The target is a four helix bundle protein from the Microgenomates group.

Target sequence: MISTKQRLEDRLPILLRSVVRLCKKYQTELIAKRIIPQLVASIGSIGANYQEATAAMSKKDFVKCLKIARKEARESIIWLEGMDELSDGADKQIPEITQEVKEVSYILTSIISKTES

Starting antibody Fv, numbered sequentially along each chain: VH: DVQLQESGPSLVKPSQTLSLTCSVTGDSVARDFWSWIRKFPGNRLEYMGFVFKESILHYNPSLKSRISITRDTSKNQYYLDLNSVTTEDTATYYCANFALSYWGQGTLVTVSA VL: DIVLTQSPATLSVTPGNSVSLSCRASQSVDALLHWYQQKSHESPRLLIKYVSVRESGIPSRFSGSGSGTDFTLSINSVETEDFGMYFCQQSLGDTWTFGGGTKLEIK

A model of the two together, with the target as the first chain:
């Protein structure tokens, strides 16, 4: 479990690596081959859009990029639910990764709501 | 490990500006969002706001234009300025990271004539 | 602002007994509700994040539950080190707000 003592910038690469390791465990499963590309893309897009946000030159662009990152986080949860069903709920890494993605989404919501107000 | 330390005057006169510094070690001020919180007598906590960049910040509406939170990445510090203070601003002031998982030890500021 | 109302204001307990602390929000805060402990002369300490997730290093006797507007912090088998103030905090609204606190004291 990644601690809230780490900043979001550092948590996102760790999250992506965890997802890649998870996906490697299932890469030969027929149904997983349809989920994995979507999951990896959406998880990677969280970090990419967060980095774009922190480099933004305006408040408007900052918020826009964070909203995209949050959308990608929410999408990732859908794919993780599919992976969890594929494992019959037996893989404890999946709920741990899902909780981290939920926390990322919550953090982004908090930043967006305060920055827009 | 990250450590936060508040510094500044312990006594400020009404109508003056309260100015505090938070010194950060073990992390870079440039790479995170940084908060100020205060605790009034009677154990009421108030979130004051955060800063990330010059234009990316948040202030509690109750503090309106009296508050300014700024940073100096070369000194690895960030600052609180609270203008036009009254005795109602007497509180213990804390700096913290955005997640409120690292807190400074707090500094009591008394506003008194 | 989203108002968080904590009850009771004071809770007296004999060590070894279990307690529950209540936090009620004036409107839904989704899952963005957190619990802090503050002992005398110390800074606040994050205990529970996002309703029910213990922060790293927090003893398992602390647990959180609830949803929407009604939340509970439970301390199973209170220890002498647990006495102090407990605050809930929401991170959904336009600004963050804290509850008024519950003082946990020895009976």
């Amino acid at each position: 479990m990644i601690s809230t003592k780490q900043r979001l910038e550092d948590r996102l690469p760790i999250l992506l690596r965890s997802v890649v390791r998870l996906c490697k465990k299932y890469q030969t499963e027929l149904i997983a081959k349809r989920i994995i590309p979507q999951l990896v893309a959406s998880i990677g897009s969280i970090g990419a859009n967060y980095q774009e946000a922190t480099a933004a030159m305006s408040k408007k662009d900052f918020v826009k990029c964070l909203k995209i990152a949050r959308k990608e986080a929410r999408e990732s949860i859908i794919w993780l639910e599919g992976m969890d069903e594929l494992s019959d709920g037996a893989d404890k890494q999946i709920p741990e990764i899902t909780q981290e993605v939920k926390e990322v989404s919550y953090i982004l919501t908090s930043i967006i709501s305060k920055t827009e107000s | 490990d990250v450590q936060l330390q508040e510094s500044g005057p312990s006594l400020v006169k009404p109508s003056q500006t309260l100015s505090l510094t938070c010194s950060v070690t073990g992390d870079s001020v440039a790479r995170d969002f940084w908060s100020w919180i205060r605790k009034f007598p009677g154990n009421r906590l108030e979130y004051m706001g955060f800063v990330f960049k010059e234009s990316i910040l948040h202030y509690n509406p109750s503090l309106k234009s009296r508050i300014s939170i700024t940073r100096d990445t070369s000194k690895n510090q960030y600052y609180l300025d609270l203008n036009s203070v009254t005795t109602e601003d007497t509180a213990t002031y804390y700096c913290a990271n955005f997640a409120l998982s690292y807190w400074g030890q707090g500094t009591l500021v008394t506003v008194s004539a | 602002d989203i108002v968080l109302t904590q009850s009771p204001a004071t809770l007296s307990v004999t060590p070894g007994n279990s307690v529950s602390l209540s936090c009620r929000a004036s409107q839904s805060v989704d899952a963005l509700l957190h619990w802090y402990q503050q002992k005398s002369h110390e800074s606040p300490r994050l205990l529970i994040k996002y309703v029910s997730v213990r922060e790293s290093g927090i003893p398992s006797r602390f647990s959180g539950s609830g949803s929407g507007t009604d939340f509970t912090l439970s301390i199973n088998s209170v220890e002498t080190e647990d006495f102090g103030m407990y605050f809930c905090q929401q991170s959904l609204g336009d600004t963050w707000t804290f509850g008024g606190g519950t003082k946990l004291e020895i009976k």

All structures here are modelled, and every effect on binding is predicted from them rather than measured.

## Design 1

The starting antibody is the first template, the best design so far. Its heavy N97, in CDR-H3, only grazes target T4. What does heavy N97F do?

Result: Predicted binding is about the same, so the template stays. The ring rests against target Q6, but heavy F98 loses target S110, possibly offsetting the gain.

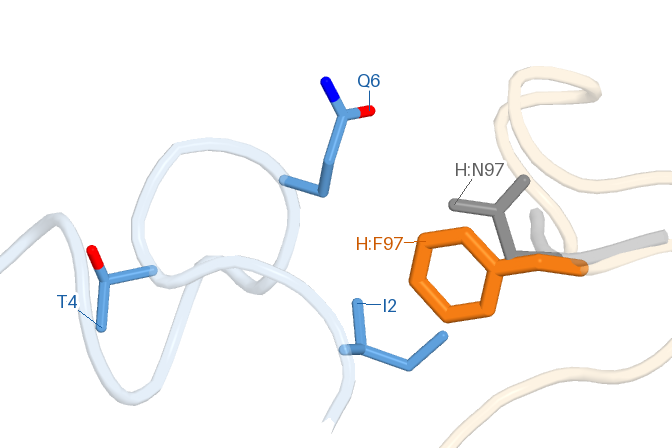
Heavy N97F near target I2, T4 and Q6, with the old side chain gray, the new one orange and target residues blue. Dashes in these pictures mark polar contacts in a single prediction; the text goes by what most predictions agree on, which may be fewer bonds.

## Design 2

Heavy D32 in CDR-H1 lies against target R7, and heavy I56 in CDR-H2 against target F62. How does heavy D32N/I56L fare?

Result: It is a far poorer predicted binder and is dropped. The antibody cannot be placed reliably, so contacts cannot explain the loss or assign it to either edit.

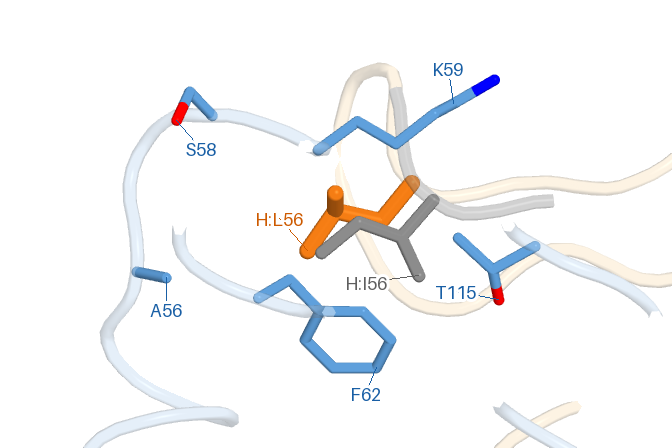
Heavy I56L beside target S58, K59 and F62.

## Design 3

Heavy I56 touches target F62, while heavy S101 in CDR-H3 meets target T4 and K5 and hydrogen-bonds to the T4 backbone. What follows from heavy I56Y/S101R?

Result: A poorer predicted binder, despite new contacts. The tyrosine touches target S58, K59 and F62 and bonds to the A56 and S58 backbones. The arginine shifts to target Q6, and light E55 loses target T4. Arginine's bulk may disturb this corner, though neither edit is isolated.

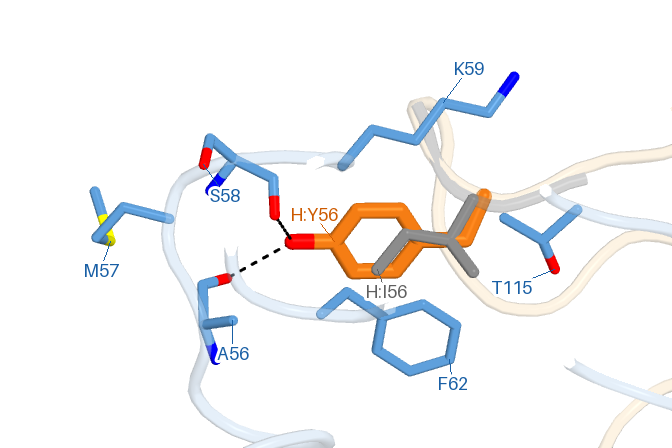
Heavy I56Y among target A56, S58, K59 and F62.

## Design 4

Heavy F52 in CDR-H2 covers target T54 and F62, and heavy S101 meets target T4 and K5. What about heavy F52Q/S101E?

Result: The pair makes a far poorer predicted binder. Neither new residue keeps a steady hold on the target. Losing aromatic packing is a plausible cause, but the added charge could also matter.

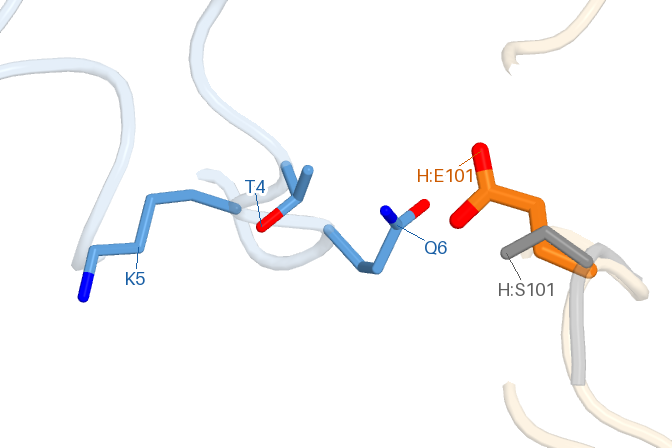
Heavy S101E near target T4, K5 and Q6.

## Design 5

Heavy Y102 in CDR-H3 leans on target K5. Does removing its hydroxyl with Y102F matter?

Result: The design is an equivalent predicted binder, and the template stands. The ring and heavy S101 both engage target Q6 in place of earlier contacts, apparently an even trade.

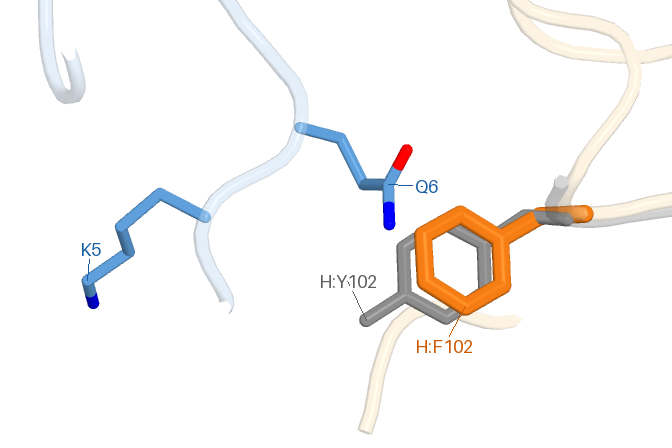
Heavy Y102F beside target K5 and Q6.

## Design 6

Light L92 in CDR-L3 hydrogen-bonds through its backbone to target S113. What does light L92I change?

Result: Predicted binding hardly moves, and the edit is not kept. The bond survives, probably because it does not involve the side chain.

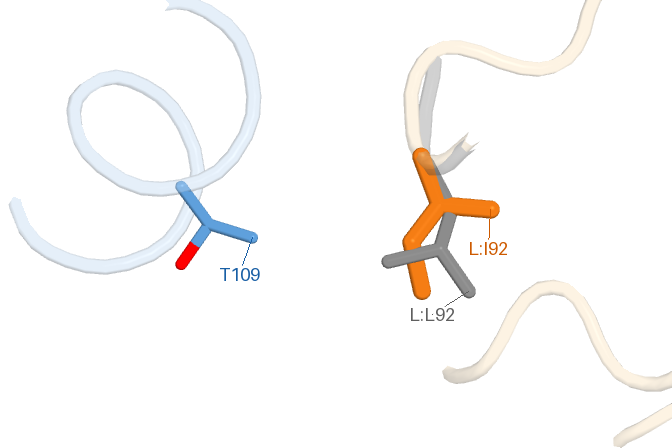
Light L92I near target T109.

## Design 7

Heavy H58 in CDR-H2 touches target K114 and bonds to its backbone, while light V53 in CDR-L2 touches target Q99. How does heavy H58N with light V53T compare?

Result: It is neither a better nor a poorer predicted binder. Asparagine keeps the old contacts and adds hydrogen bonds to target K114 and S117, while threonine only brushes target Q99 and E103. New polar bonds may merely repay the cost of displacing water.

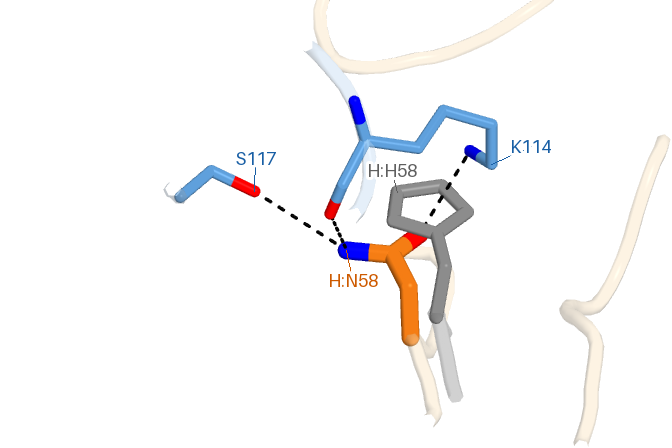
Heavy H58N beside target K114 and S117.

## Design 8

Heavy D27 in CDR-H1 forms a salt bridge with target R7, and heavy Y102 touches target K5. What comes of heavy D27P/Y102M?

Result: This is a poorer predicted binder. Neither replacement holds a contact, and heavy R31 loses its salt bridge to target D10. Weakened charge pairing is a likely contributor, though the edits come together.

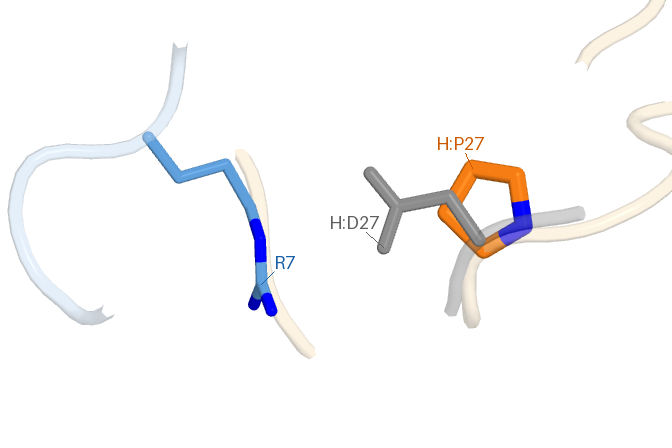
Heavy D27P near target R7.

## Design 9

Heavy F33 in CDR-H1 sits against target F62 and I111, and heavy F98 in CDR-H3 against target S110 and I111. What does heavy F33K/F98T do?

Result: It gives a far poorer predicted binder, with no trustworthy model of the complex. Charged and small polar side chains probably make poor substitutes for rings on this hydrophobic patch.

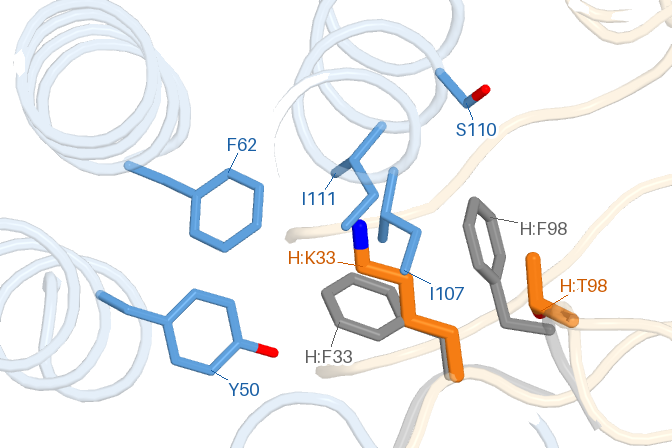
Heavy F33K/F98T laid onto the template's pose, near target F62, S110 and I111.

## Design 10

Heavy D32 touches target R7, and light L32 in CDR-L1 touches target Y106. How does heavy D32N with light L32F fare?

Result: Another far poorer predicted binder, whose placement is too uncertain to interpret. Sharing heavy D32N with design 2 makes that edit a suspect, but it is not tested alone.

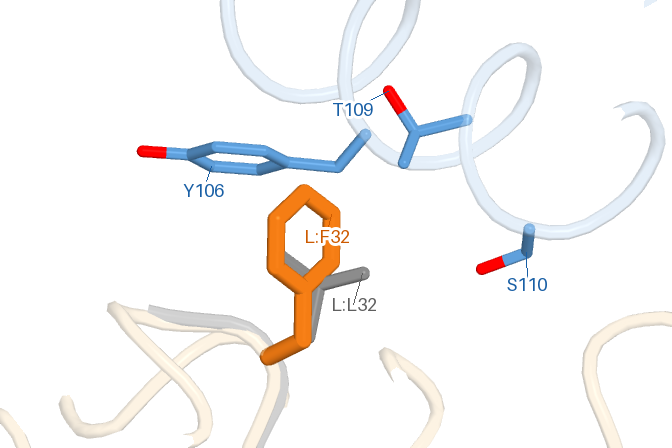
Light L32F laid onto the template's pose, near target Y106, T109 and S110.

## Design 11

Heavy D27 pairs with target R7. What happens when D27N removes its charge while preserving its size?

Result: The antibody becomes a poorer predicted binder. Asparagine scarcely reaches target R7, and the bridge from heavy R31 to target D10 disappears again. Together with design 8, this suggests that the acid supports a wider charge network.

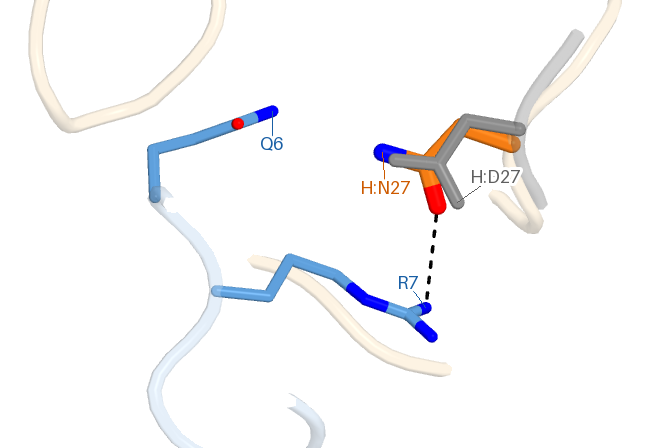
Heavy D27N beside target Q6 and R7.

## Design 12

Heavy F98 meets target S110 and I111, and light Y50 in CDR-L2 meets target E103 and Y106. What is the effect of heavy F98W with light Y50W?

Result: The design is a comparable predicted binder, leaving the template in place. Heavy W98 touches target I107 and I111. Light W50 keeps its partners, adds target I107 and hydrogen-bonds to E103. Larger rings seem tolerated, with gains perhaps offset by contacts lost elsewhere.

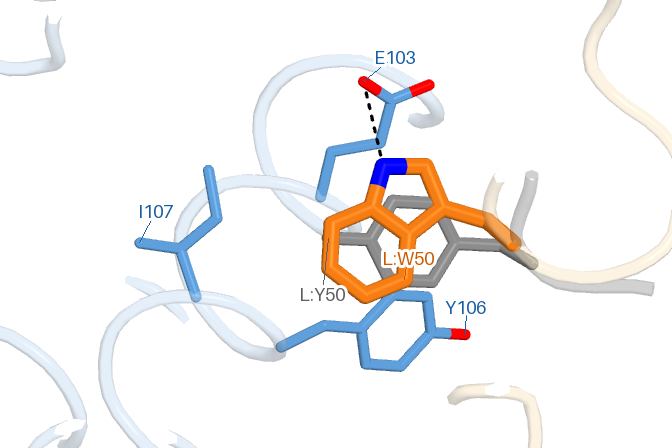
Light Y50W against target E103, Y106 and I107.

## Design 13

Heavy D32 rests on target R7. What if D32G removes its side chain?

Result: A poorer predicted binder emerges. Glycine makes only glancing contact with target R7 and other contacts are unchanged, pointing to a local loss of packing or charge attraction, or a looser loop.

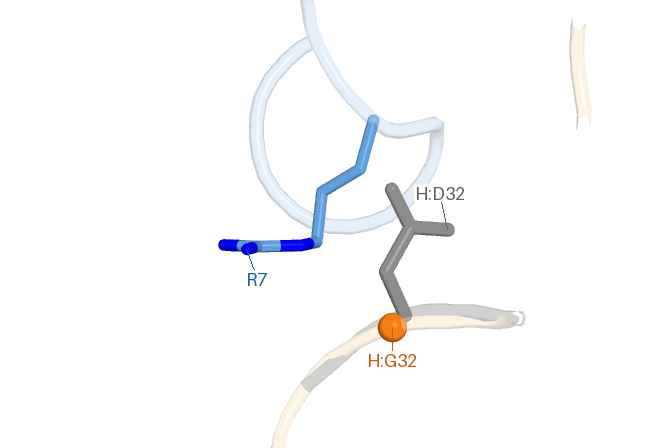
Heavy D32G near target R7.

## Design 14

Light E55 in CDR-L2 hydrogen-bonds to target T4. How does light E55Q compare?

Result: Predicted binding stays level, and the edit is set aside. Glutamine only skims target Q6, which heavy S101 and Y102 now engage. The contacts along this stretch look interchangeable.

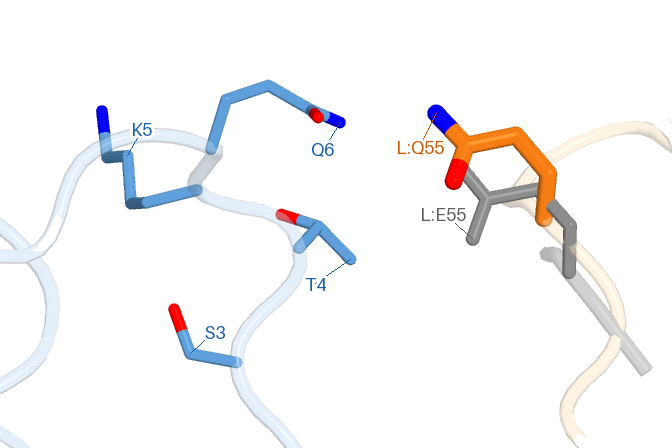
Light E55Q near target S3, T4, K5 and Q6.

## Design 15

Heavy S55 in CDR-H2 grazes target K59, and light L32 touches target Y106. What does heavy S55P with light L32M do?

Result: It is a better predicted binder, and both edits enter the template. Proline fits against target S58 and K59, and heavy I56 also gains K59. Methionine keeps target Y106 and extends to T109 and S110. Proline may steady its loop while flexible methionine follows the helix surface, but their contributions cannot be separated.

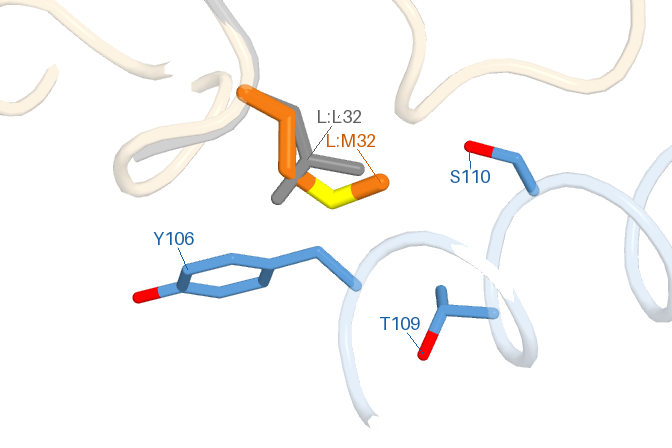
Light L32M against target Y106, T109 and S110.

## Design 16

In the new template, heavy F50 in CDR-H2 touches target K114, and light V53 touches target Q99. What about heavy F50L with light V53T?

Result: This is a similar predicted binder, and neither edit is kept. Leucine still meets target K114, joined by heavy Y47, so a ring seems unnecessary here. Threonine again just brushes target Q99 and E103.

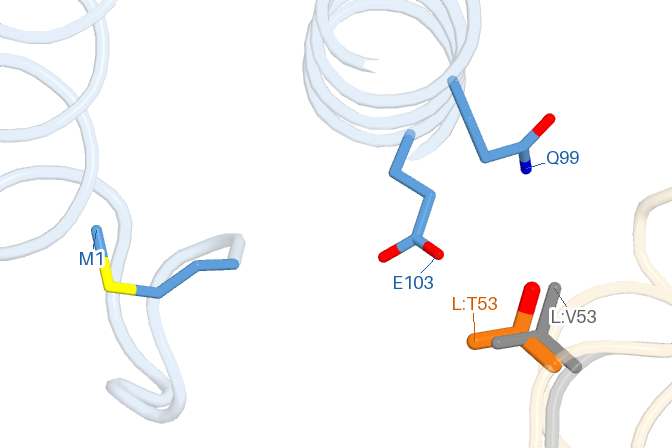
Light V53T near target M1, Q99 and E103.

## Design 17

Light Y50 lies on target E103 and Y106, and the backbone of light G93 in CDR-L3 bonds to target S113 and K114. What follows from light Y50K/G93L?

Result: The design is a far poorer predicted binder, with no dependable placement. Lysine may forfeit aromatic packing, or leucine may crowd a close backbone approach.

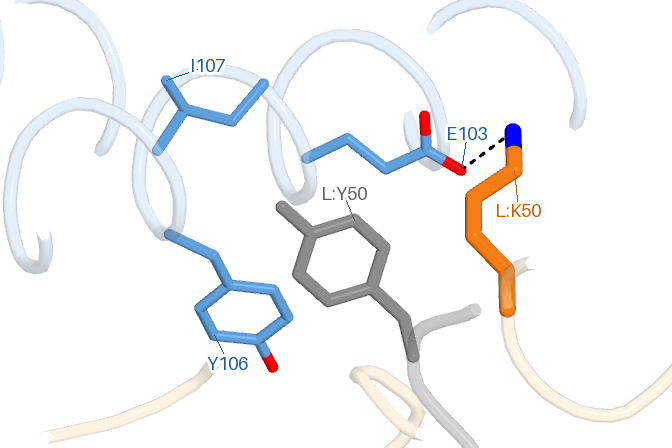
Light Y50K near target E103, Y106 and I107.

## Design 18

Light W96 in CDR-L3 rests against target S110 and K114. How does light W96D fare?

Result: The edit yields a better predicted binder and joins the template. Aspartate keeps contact with target K114 and adds a salt bridge to it. Pairing that charge appears to be worth more than the large ring.

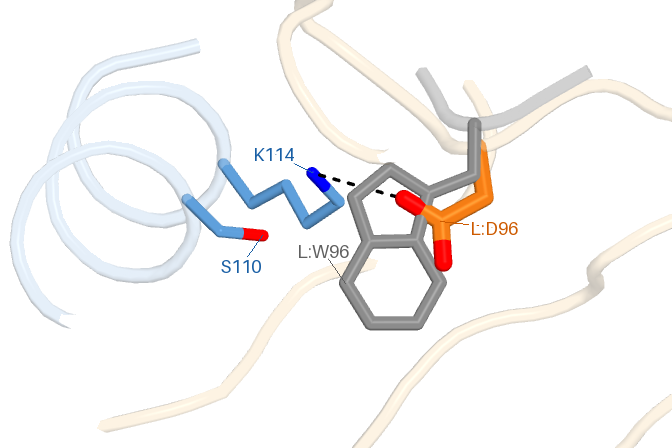
Light W96D beside target S110 and K114.

## What the predictions favor

The best design carries heavy S55P and light L32M/W96D. It is a far better predicted binder than the start, with a confidently modelled interface.

Final sequence: VH: DVQLQESGPSLVKPSQTLSLTCSVTGDSVARDFWSWIRKFPGNRLEYMGFVFKEPILHYNPSLKSRISITRDTSKNQYYLDLNSVTTEDTATYYCANFALSYWGQGTLVTVSA VL: DIVLTQSPATLSVTPGNSVSLSCRASQSVDAMLHWYQQKSHESPRLLIKYVSVRESGIPSRFSGSGSGTDFTLSINSVETEDFGMYFCQQSLGDTDTFGGGTKLEIK

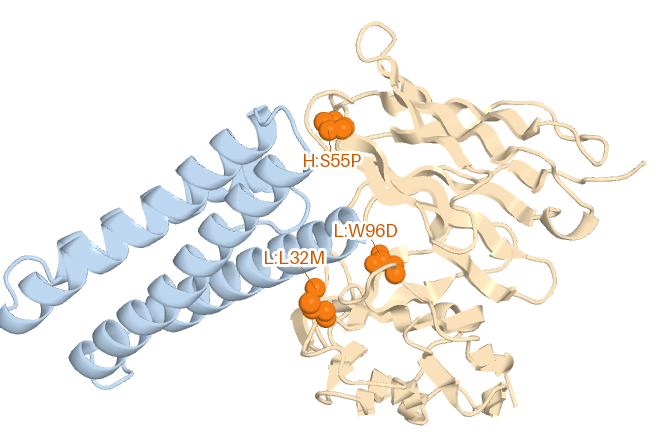
The final complex, with the target pale blue, the binder pale orange and side chains that differ from the start as orange spheres.

The predictions favor acids facing the target's basic residues: heavy D27 and D32 at target R7, and light D96 at target K114. They favor aromatic rings at heavy 33, 52 and 98 over target T54, F62 and I111, and at light 50 against target E103 and Y106, although this evidence comes from paired edits. Heavy P55 and light M32 are favored together, extending contact to the target's S58–K59 loop and along its helix beyond Y106. The backbone of light 91–94 holds that same helix and its end, so glycine is the safer choice at light 93.

Reshuffling contacts around target T4–Q6 brings no predicted gain. The changes to avoid are neutralizing the heavy CDR-H1 acids and, probably, swapping the rings over target F62, Y106 and I111 for polar or charged side chains.